# Mutating a nanobody against a Streptomyces heavy-metal-associated domain

The target was a heavy-metal-associated domain-containing protein from Streptomyces.

Target sequence: MALFSRKRNTETGPVVVLQVEGMHCSSCGLSIDDELEEVPGIRSAHTDVRSGRSTIRLEEEATVDTDALVAAVRRAGEYTAQPVG

Starting nanobody, numbered sequentially along the chain: EVQLVESGGGLVQAGESLRLSCAASGSTSDIYKAGWYRQPPGKQREGVAAINVYGNINYAESVKGRFAISKANAKNTVYLQMNSLRPEDTAVYYCKVRVRGDNYWGQGTQVTVSS

Co-folded model of the target and the binder:
Amino acid sequence: MALFSRKRNTETGPVVVLQVEGMHCSSCGLSIDDELEEVPGIRSAHTDVRSGRSTIRLEEEATVDTDALVAAVRRAGEYTAQPVG
Amino acid sequence: EVQLVESGGGLVQAGESLRLSCAASGSTSDIYKAGWYRQPPGKQREGVAAINVYGNINYAESVKGRFAISKANAKNTVYLQMNSLRPEDTAVYYCKVRVRGDNYWGQGTQVTVSS
Repeated sequence: MALFSRKRNTETGPVVVLQVEGMHCSSCGLSIDDELEEVPGIRSAHTDVRSGRSTIRLEEEATVDTDALVAAVRRAGEYTAQPVG
Repeated sequence: EVQLVESGGGLVQAGESLRLSCAASGSTSDIYKAGWYRQPPGKQREGVAAINVYGNINYAESVKGRFAISKANAKNTVYLQMNSLRPEDTAVYYCKVRVRGDNYWGQGTQVTVSS
């Protein structure tokens, strides 16, 4: 469902989690999320600057190469990322 | 198509508060994320705050603790409460929403904070 709906916003679809290194402030998360969300097949991304974890939710039937997600993090700045789990 | 209208900007003194509103219309059922960005005079546009469908929120470091993003689902509206405003918060503020890989931007609202 959408941002303005109160219907069940179940977390369906594939999720990829990355550990991101090199973040120094909360502004980093906004930039990283913007780049991740430009990758085709991405529904949303949220980066927790405190933990360094980016949670990336894909469209229900999307397949996305993890290397493309890592590259997106690198485009946001001088960060590195690797999959968790 | 999504249309966004920002409002609530203006001229205020340092230490005062403003609340910005971003009303979305059109195909709003596919919006997954909304955010506020600002462009200070002579500088590039920068992210301020964002909220997604799961309630996750990020803030720019410079506004954390002073600004709060929220939404009113029944009104298709996103808000930015700006407290303890400083002259360096002076900028044109833009609302952005994300819809299935596309971004839509508002026209911007001017916020000017005088000392």

All structures and binding outcomes here were predicted by computer, not measured.

## Binder Lys33 and the target's acidic helix

In the first step, K33E with Y59N seemed to diminish predicted affinity sharply. Binder Lys33 had formed a salt bridge with target Glu37, while binder Tyr59 only grazed the target. The variant had no reliable binding pose. Placing an acid opposite Glu37 probably turned attraction into repulsion, although Y59N may have contributed. The starting design remained the template, the sequence on which the next mutations were made.

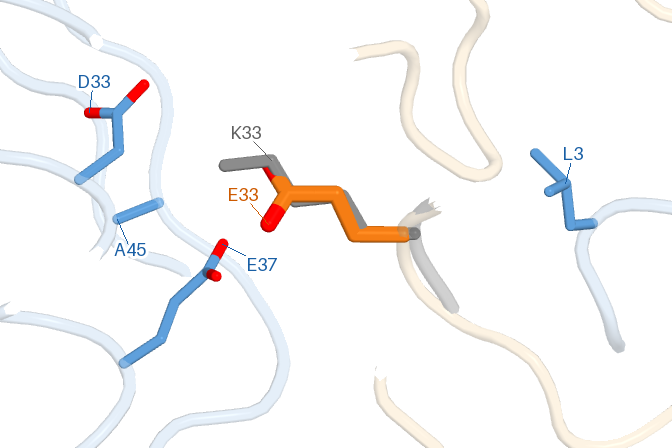
K33E laid onto the earlier pose, with the old side chain gray, the new one orange, and target Leu3, Asp33, Glu37 and Ala45 blue. These views use one predicted model apiece and draw its polar contacts as dashes; some don't hold up in repeat predictions, and the text doesn't count them.

The modelled interaction between the target and the S29T/K33Y variant suffered badly. Binder Ser29 had scarcely reached target Ala2, so losing the lysine's salt bridge was the likelier reason that no convincing complex emerged. Tyrosine is neutral, which hinted that removing the positive charge could be costly even without reversing it.

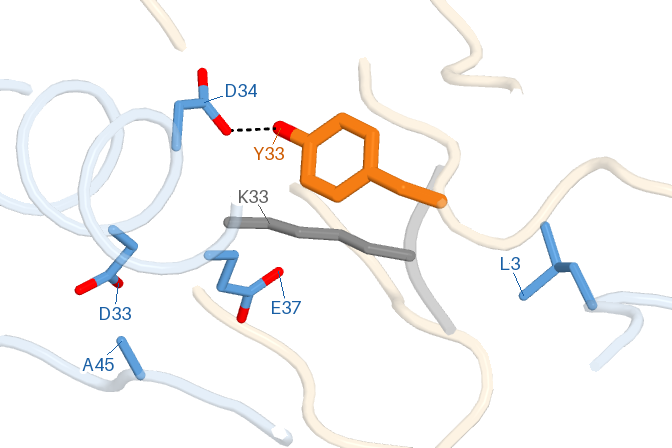
K33Y with target Leu3, Asp33, Asp34, Glu37 and Ala45.

## The CDR loops and the target's N-terminal segment

The likely effect of V53W with N58W was weaker predicted binding. Binder Val53 had rested against target Met1, Ala2, Leu3 and Asn9, but tryptophan reached only Met1 and Ala2. Binder Trp58 still lay against target Leu30, yet lost asparagine's contact with target His46 and its hydrogen bonds to Asp33 and the Thr47 backbone. Larger side chains had not bought more packing at either position.

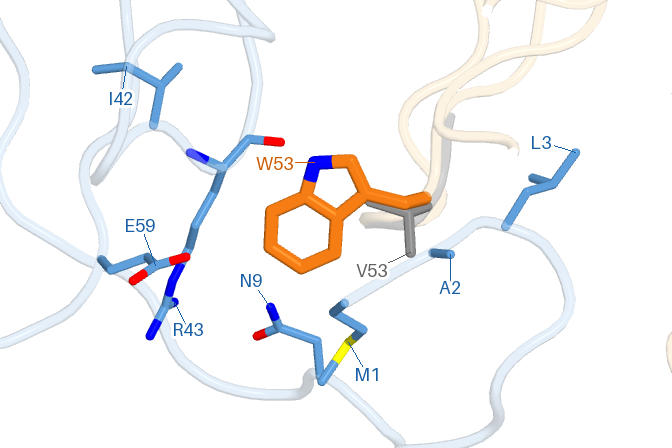
V53W, with the old binder laid onto the new pose, near target Met1, Ala2, Leu3 and Asn9.

Taken as a pair, Y54R and R98H were predicted to make the nanobody bind far less tightly than the template. Binder Arg98 had made salt bridges with target Glu37 and Glu38 and a hydrogen bond to the Glu37 backbone. Histidine, shorter and mostly uncharged, merely leaned on target Asp34. Binder Arg54 gained a salt bridge with target Glu11 but sat near the similarly charged target Arg43, so both mutations may have carried a cost.

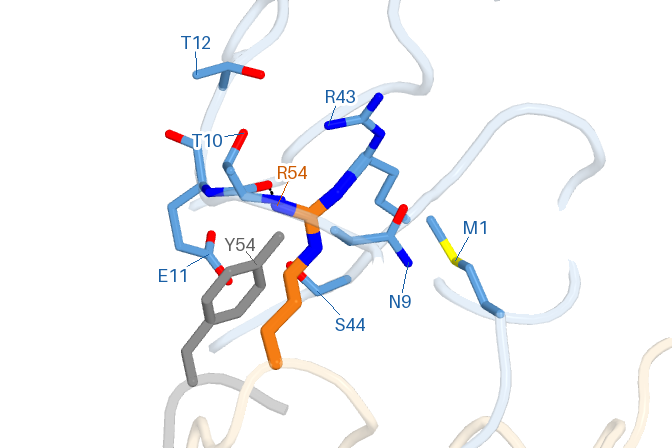
Y54R with target Asn9, Glu11, Arg43 and Ser44.

The next step was V53I with N56K, which hurt predicted binding. The pose moved and neither new side chain kept a stable target contact. Binder Ile31 also lost its packing and backbone hydrogen bond with target Leu3. Binder Asn56 had only brushed target His46, so its old contact offered little explanation for the shift.

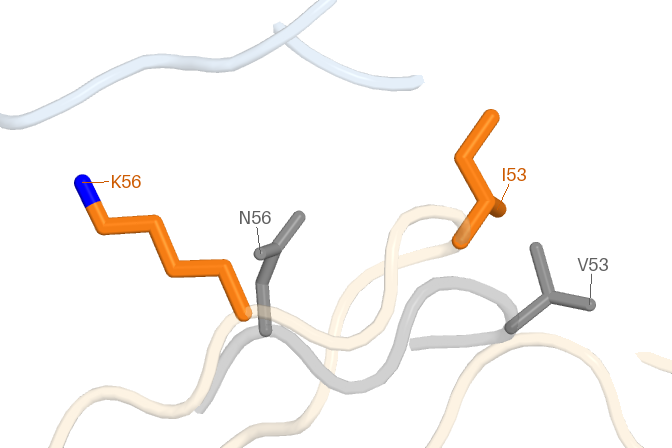
V53I and N56K, with the old binder laid onto the new pose and no target residue close enough to draw.

Computed binding, given A50P and Y59R, dropped steeply, and no dependable pose was found. Binder Ala50 and Tyr59 had both made only glancing contact with target Leu30, too little to explain the result. Proline may have distorted the backbone at the start of CDR2, or arginine may have been unwelcome beside a leucine.

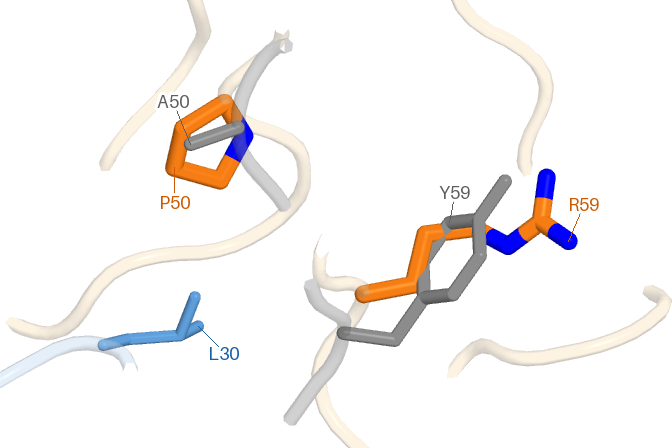
Y59R and A50P with target Leu30.

Y59I with N103Q seemed to leave predicted affinity intact. Binder Ile59 skimmed target Leu30 and binder Gln103 skimmed target Glu38, much as their predecessors had. Position 59 apparently did not need an aromatic ring, since another hydrophobic side chain served. The template was still the starting design.

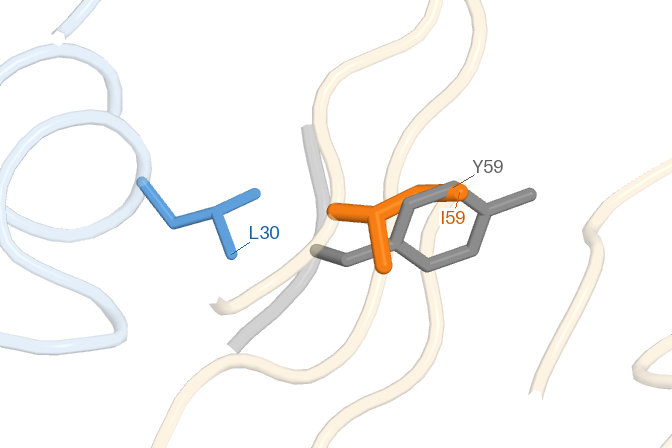
Y59I with target Leu30.

The modelled interaction between the target and the V53I/I57S variant benefited, and this became the template. Binder Ile53 nestled against target Ala2, Leu3, Asn9 and Glu11, with its backbone hydrogen-bonded to Asn9. Binder Tyr54 gained a hydrogen bond to the Glu11 backbone, although binder Asn58 and Arg98 lost their links to target Asp33 and Glu38, respectively. Binder Ser57 stayed peripheral. Isoleucine's extra carbon plausibly suited the N-terminal segment, but its earlier result alongside N56K showed that the accompanying mutation mattered.

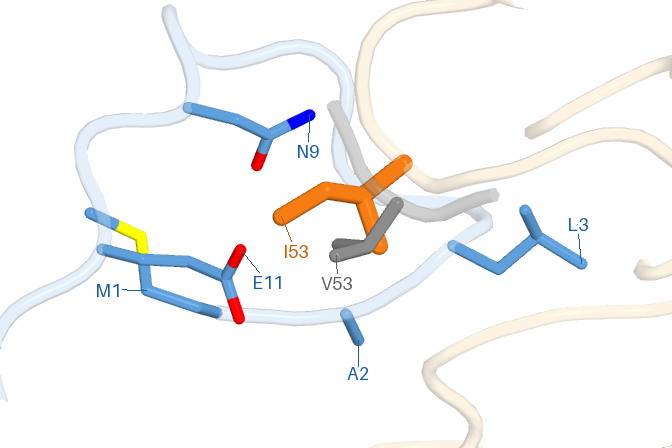
V53I with target Met1, Ala2, Leu3, Asn9 and Glu11.

## The target's helix and neighbouring strand

The likely effect of K33N with R98S was much weaker predicted binding. In the new template, binder Lys33 formed salt bridges with target Asp33 and Glu37 and a hydrogen bond to the Ala45 backbone. Binder Arg98 hydrogen-bonded to the backbones of target Glu37, Ile42 and Arg43. The variant could not be placed reliably, presumably because short, neutral side chains lacked the reach and charge for this network.

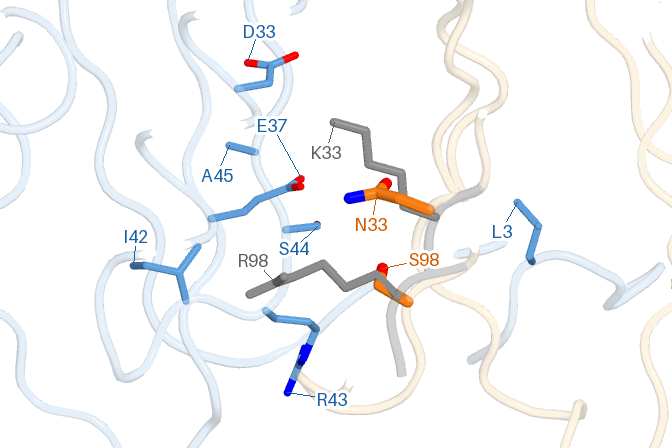
K33N and R98S laid onto the earlier pose, with target Asp33, Glu37, Ile42, Arg43 and Ala45.

Taken as a whole, the N52D/S57I variant was expected to bind about as tightly as the template, and it was not carried forward. Both positions stayed on the fringe, near target His46. Restoring binder Ile57 at no evident cost suggested that V53I had supplied the earlier gain, though N52D kept this from being a clean test.

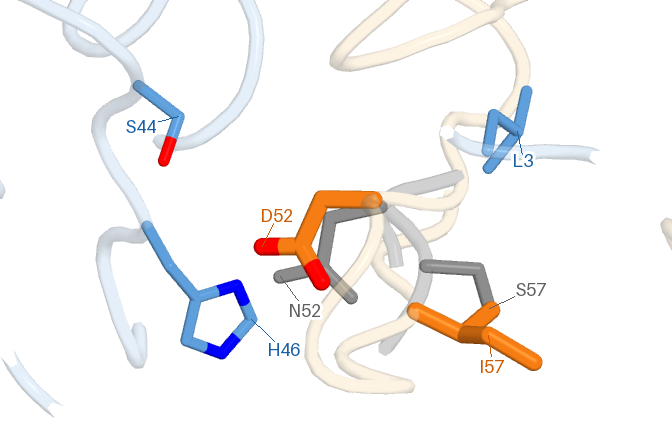
N52D and S57I with target Leu3, Ser44 and His46.

Then came N56S with N58Y, which hurt modelled binding. Binder Tyr58 settled on target His46, giving up asparagine's contact with target Leu30 and hydrogen bond to the Thr47 backbone. Binder Ser56 left His46 and hydrogen-bonded to target Glu11. The whole pose moved, and binder Lys33 swapped target Asp33 for Asp34 and lost its bond to Ala45. The ring may have been too bulky for the original arrangement.

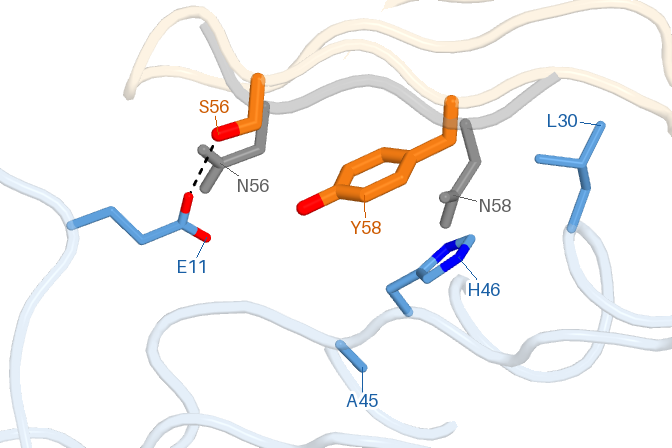
N58Y and N56S, with the old binder laid onto the new pose, near target Glu11, Leu30, Ala45 and His46.

Predicted binding, given A34F and N58Y, fell a long way, leaving no credible pose. Binder Asn58 was again unavailable to bond with target Thr47. Binder Ala34 had hardly met target Leu3, but this position usually points into a nanobody's core, where phenylalanine might have disturbed the support for CDR1.

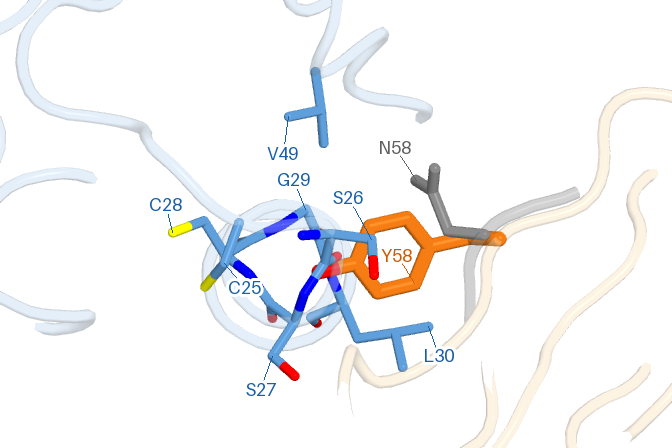
N58Y laid onto the earlier pose, with target Ser26, Gly29, Leu30 and Val49.

N58R with G101L seemed to diminish computed affinity greatly. Binder Gly101 had been only marginally in touch with target Ile42 and Glu59, and the variant gave no trustworthy complex to inspect. Arginine may have been too long for asparagine's place between target Leu30 and Thr47, or CDR3 may have needed glycine's flexibility.

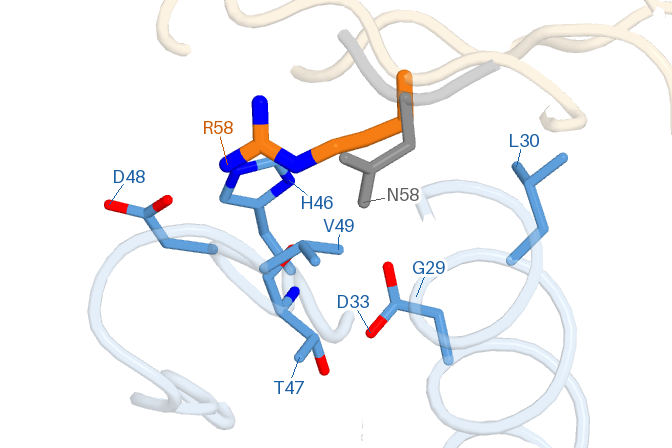
N58R laid onto the earlier pose, with target Leu30, Asp33, His46 and Thr47.

## Around target Met1, Glu11 and Glu37

The predicted interaction between the target and the D30N/Y54W variant suffered. Binder Tyr54 had lain against target Asn9, Glu11 and Arg57 and hydrogen-bonded to the Glu11 backbone, whereas tryptophan met only target Arg6 and Arg57. Binder position 30 lost its faint contact with target Ala2. Binder Ile31 and Ile53 both lost contacts with target Leu3, suggesting that the disturbance spread along the N-terminal segment.

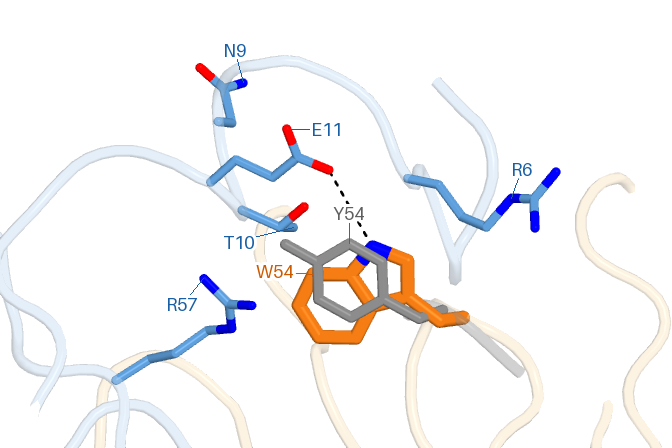
Y54W with target Arg6, Asn9, Glu11 and Arg57.

The likely effect of Y54Q with N56Q was stronger predicted binding, and both mutations entered the template. Binder Gln54 exchanged tyrosine's packing and backbone contact for a hydrogen bond to target Glu11, while binder Gln56 maintained the contact with target His46. Elsewhere, binder Ile53 reached target Met1 and binder Asn103 hydrogen-bonded to target Glu38. A flexible, neutral amide plausibly suited the mixed charges around Glu11, though neither mutation was tested alone.

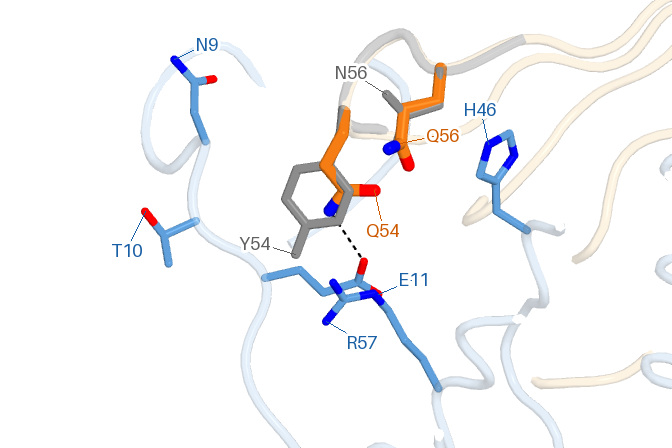
Y54Q and N56Q with target Asn9, Glu11, His46 and Arg57.

Taken together, I53A and N58Q were expected to leave binding far weaker than the template's. Binder Ile53 had covered target Met1, Ala2 and Leu3, but alanine only grazed target Arg6, and binder Ile31 lost its backbone hydrogen bond with Leu3. Binder Gln58 preserved asparagine's contacts with target Leu30 and Thr47, so lost hydrophobic packing at position 53 looked the likelier cause.

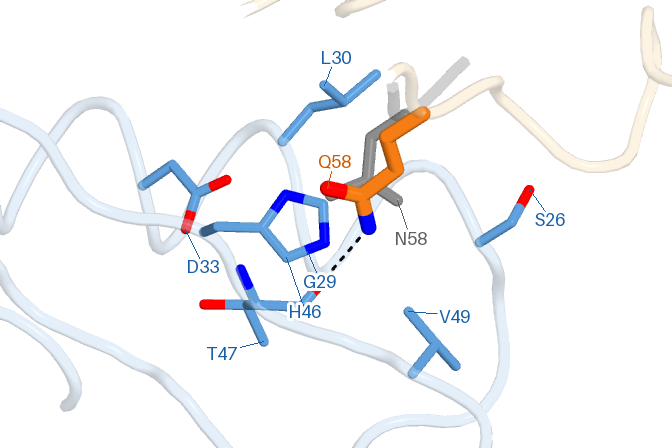
N58Q with target Leu30, Asp33, His46 and Thr47.

The next step was S29F with R98Y, which severely hurt predicted binding. Binder Tyr98 kept a hydrogen bond to the backbone of target Ile42 and rested against Arg43, but lost arginine's bonds to the Glu37 and Arg43 backbones. A lone hydroxyl probably could not replace a charged group with several donors. Binder Phe29 made little contact, and binder Ile53 slipped off target Met1 and Ala2.

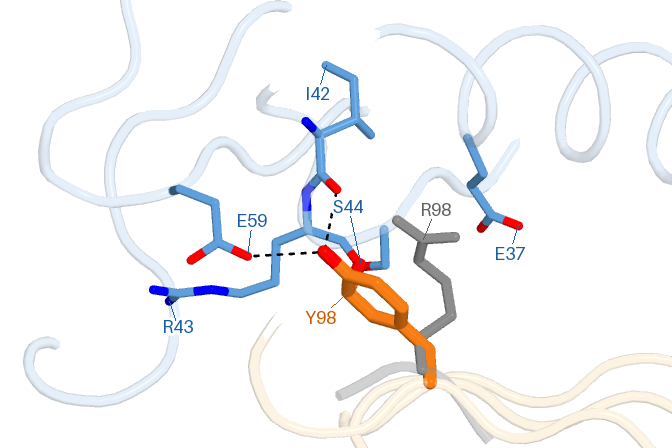
R98Y with target Glu37, Ile42, Arg43 and Ser44.

Modelled binding, given Q54R and N103M, dropped. As before, binder Arg54 formed a salt bridge with target Glu11 while approaching another positive charge, this time target Arg57, which may have offset the attraction. Binder Met103 lost asparagine's hydrogen bond to target Glu38, and packing against target Met1 and Ala2 was lost too. The template stayed unchanged.

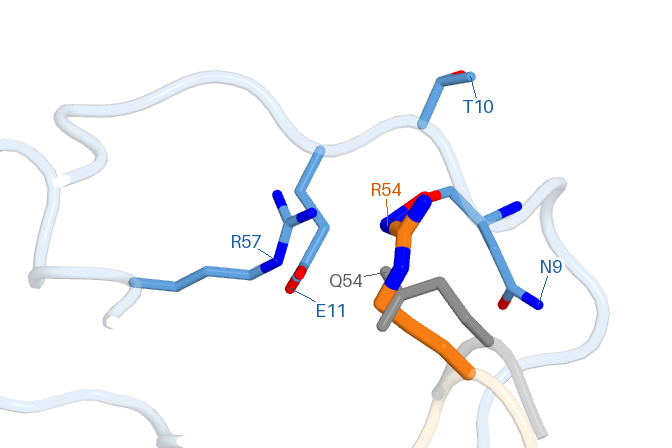
Q54R with target Asn9, Thr10, Glu11 and Arg57.

## The whole interface

The best design carried V53I, Y54Q, N56Q and I57S. It was predicted to bind far better than the starting nanobody, with a confidently modelled interface.

Final sequence: EVQLVESGGGLVQAGESLRLSCAASGSTSDIYKAGWYRQPPGKQREGVAAINIQGQSNYAESVKGRFAISKANAKNTVYLQMNSLRPEDTAVYYCKVRVRGDNYWGQGTQVTVSS

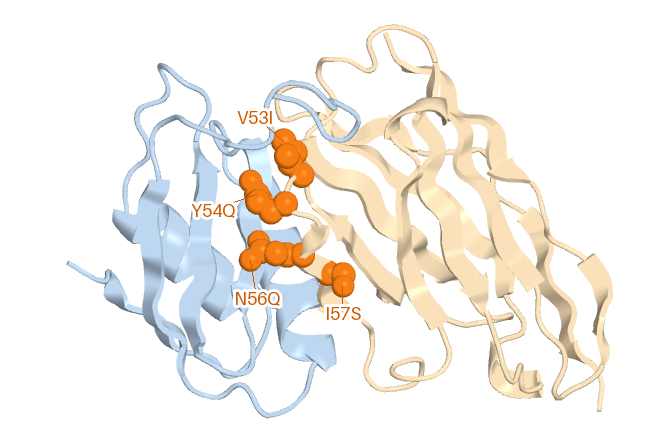
The final complex, with the target pale blue, the binder pale orange and side chains that differ from the start as orange spheres.

The predictions favored positive charge facing the target's acidic helix: binder Lys33 at target Asp33 and Glu37, binder Lys96 at target Asp34, and binder Arg98 along the backbone of target Glu37, Ile42 and Arg43. They also favored hydrophobic cover for the target's N-terminus, supplied by binder Ile31, Tyr32 and a medium-sized, branched Ile53. Framework residues Lys71, Asn73, Asn76 and Val78 added contacts around target Leu3 and Phe4, and binder Tyr37 and Glu61 hydrogen-bonded to the helix, though no step tested these framework positions.

Elsewhere in CDR2, the predictions favored neutral amides: binder Gln54 at target Glu11, binder Gln56 on target His46, and binder Asn58 at the backbone of target Thr47. Binder position 57 tolerated serine or isoleucine, and position 59 tyrosine or isoleucine. Because mutations came in pairs, individual blame remained an inference, but the changes to avoid appeared to be replacing binder Lys33 or Arg98, alanine or tryptophan at 53, arginine or tryptophan at 54, and bulky side chains at 58.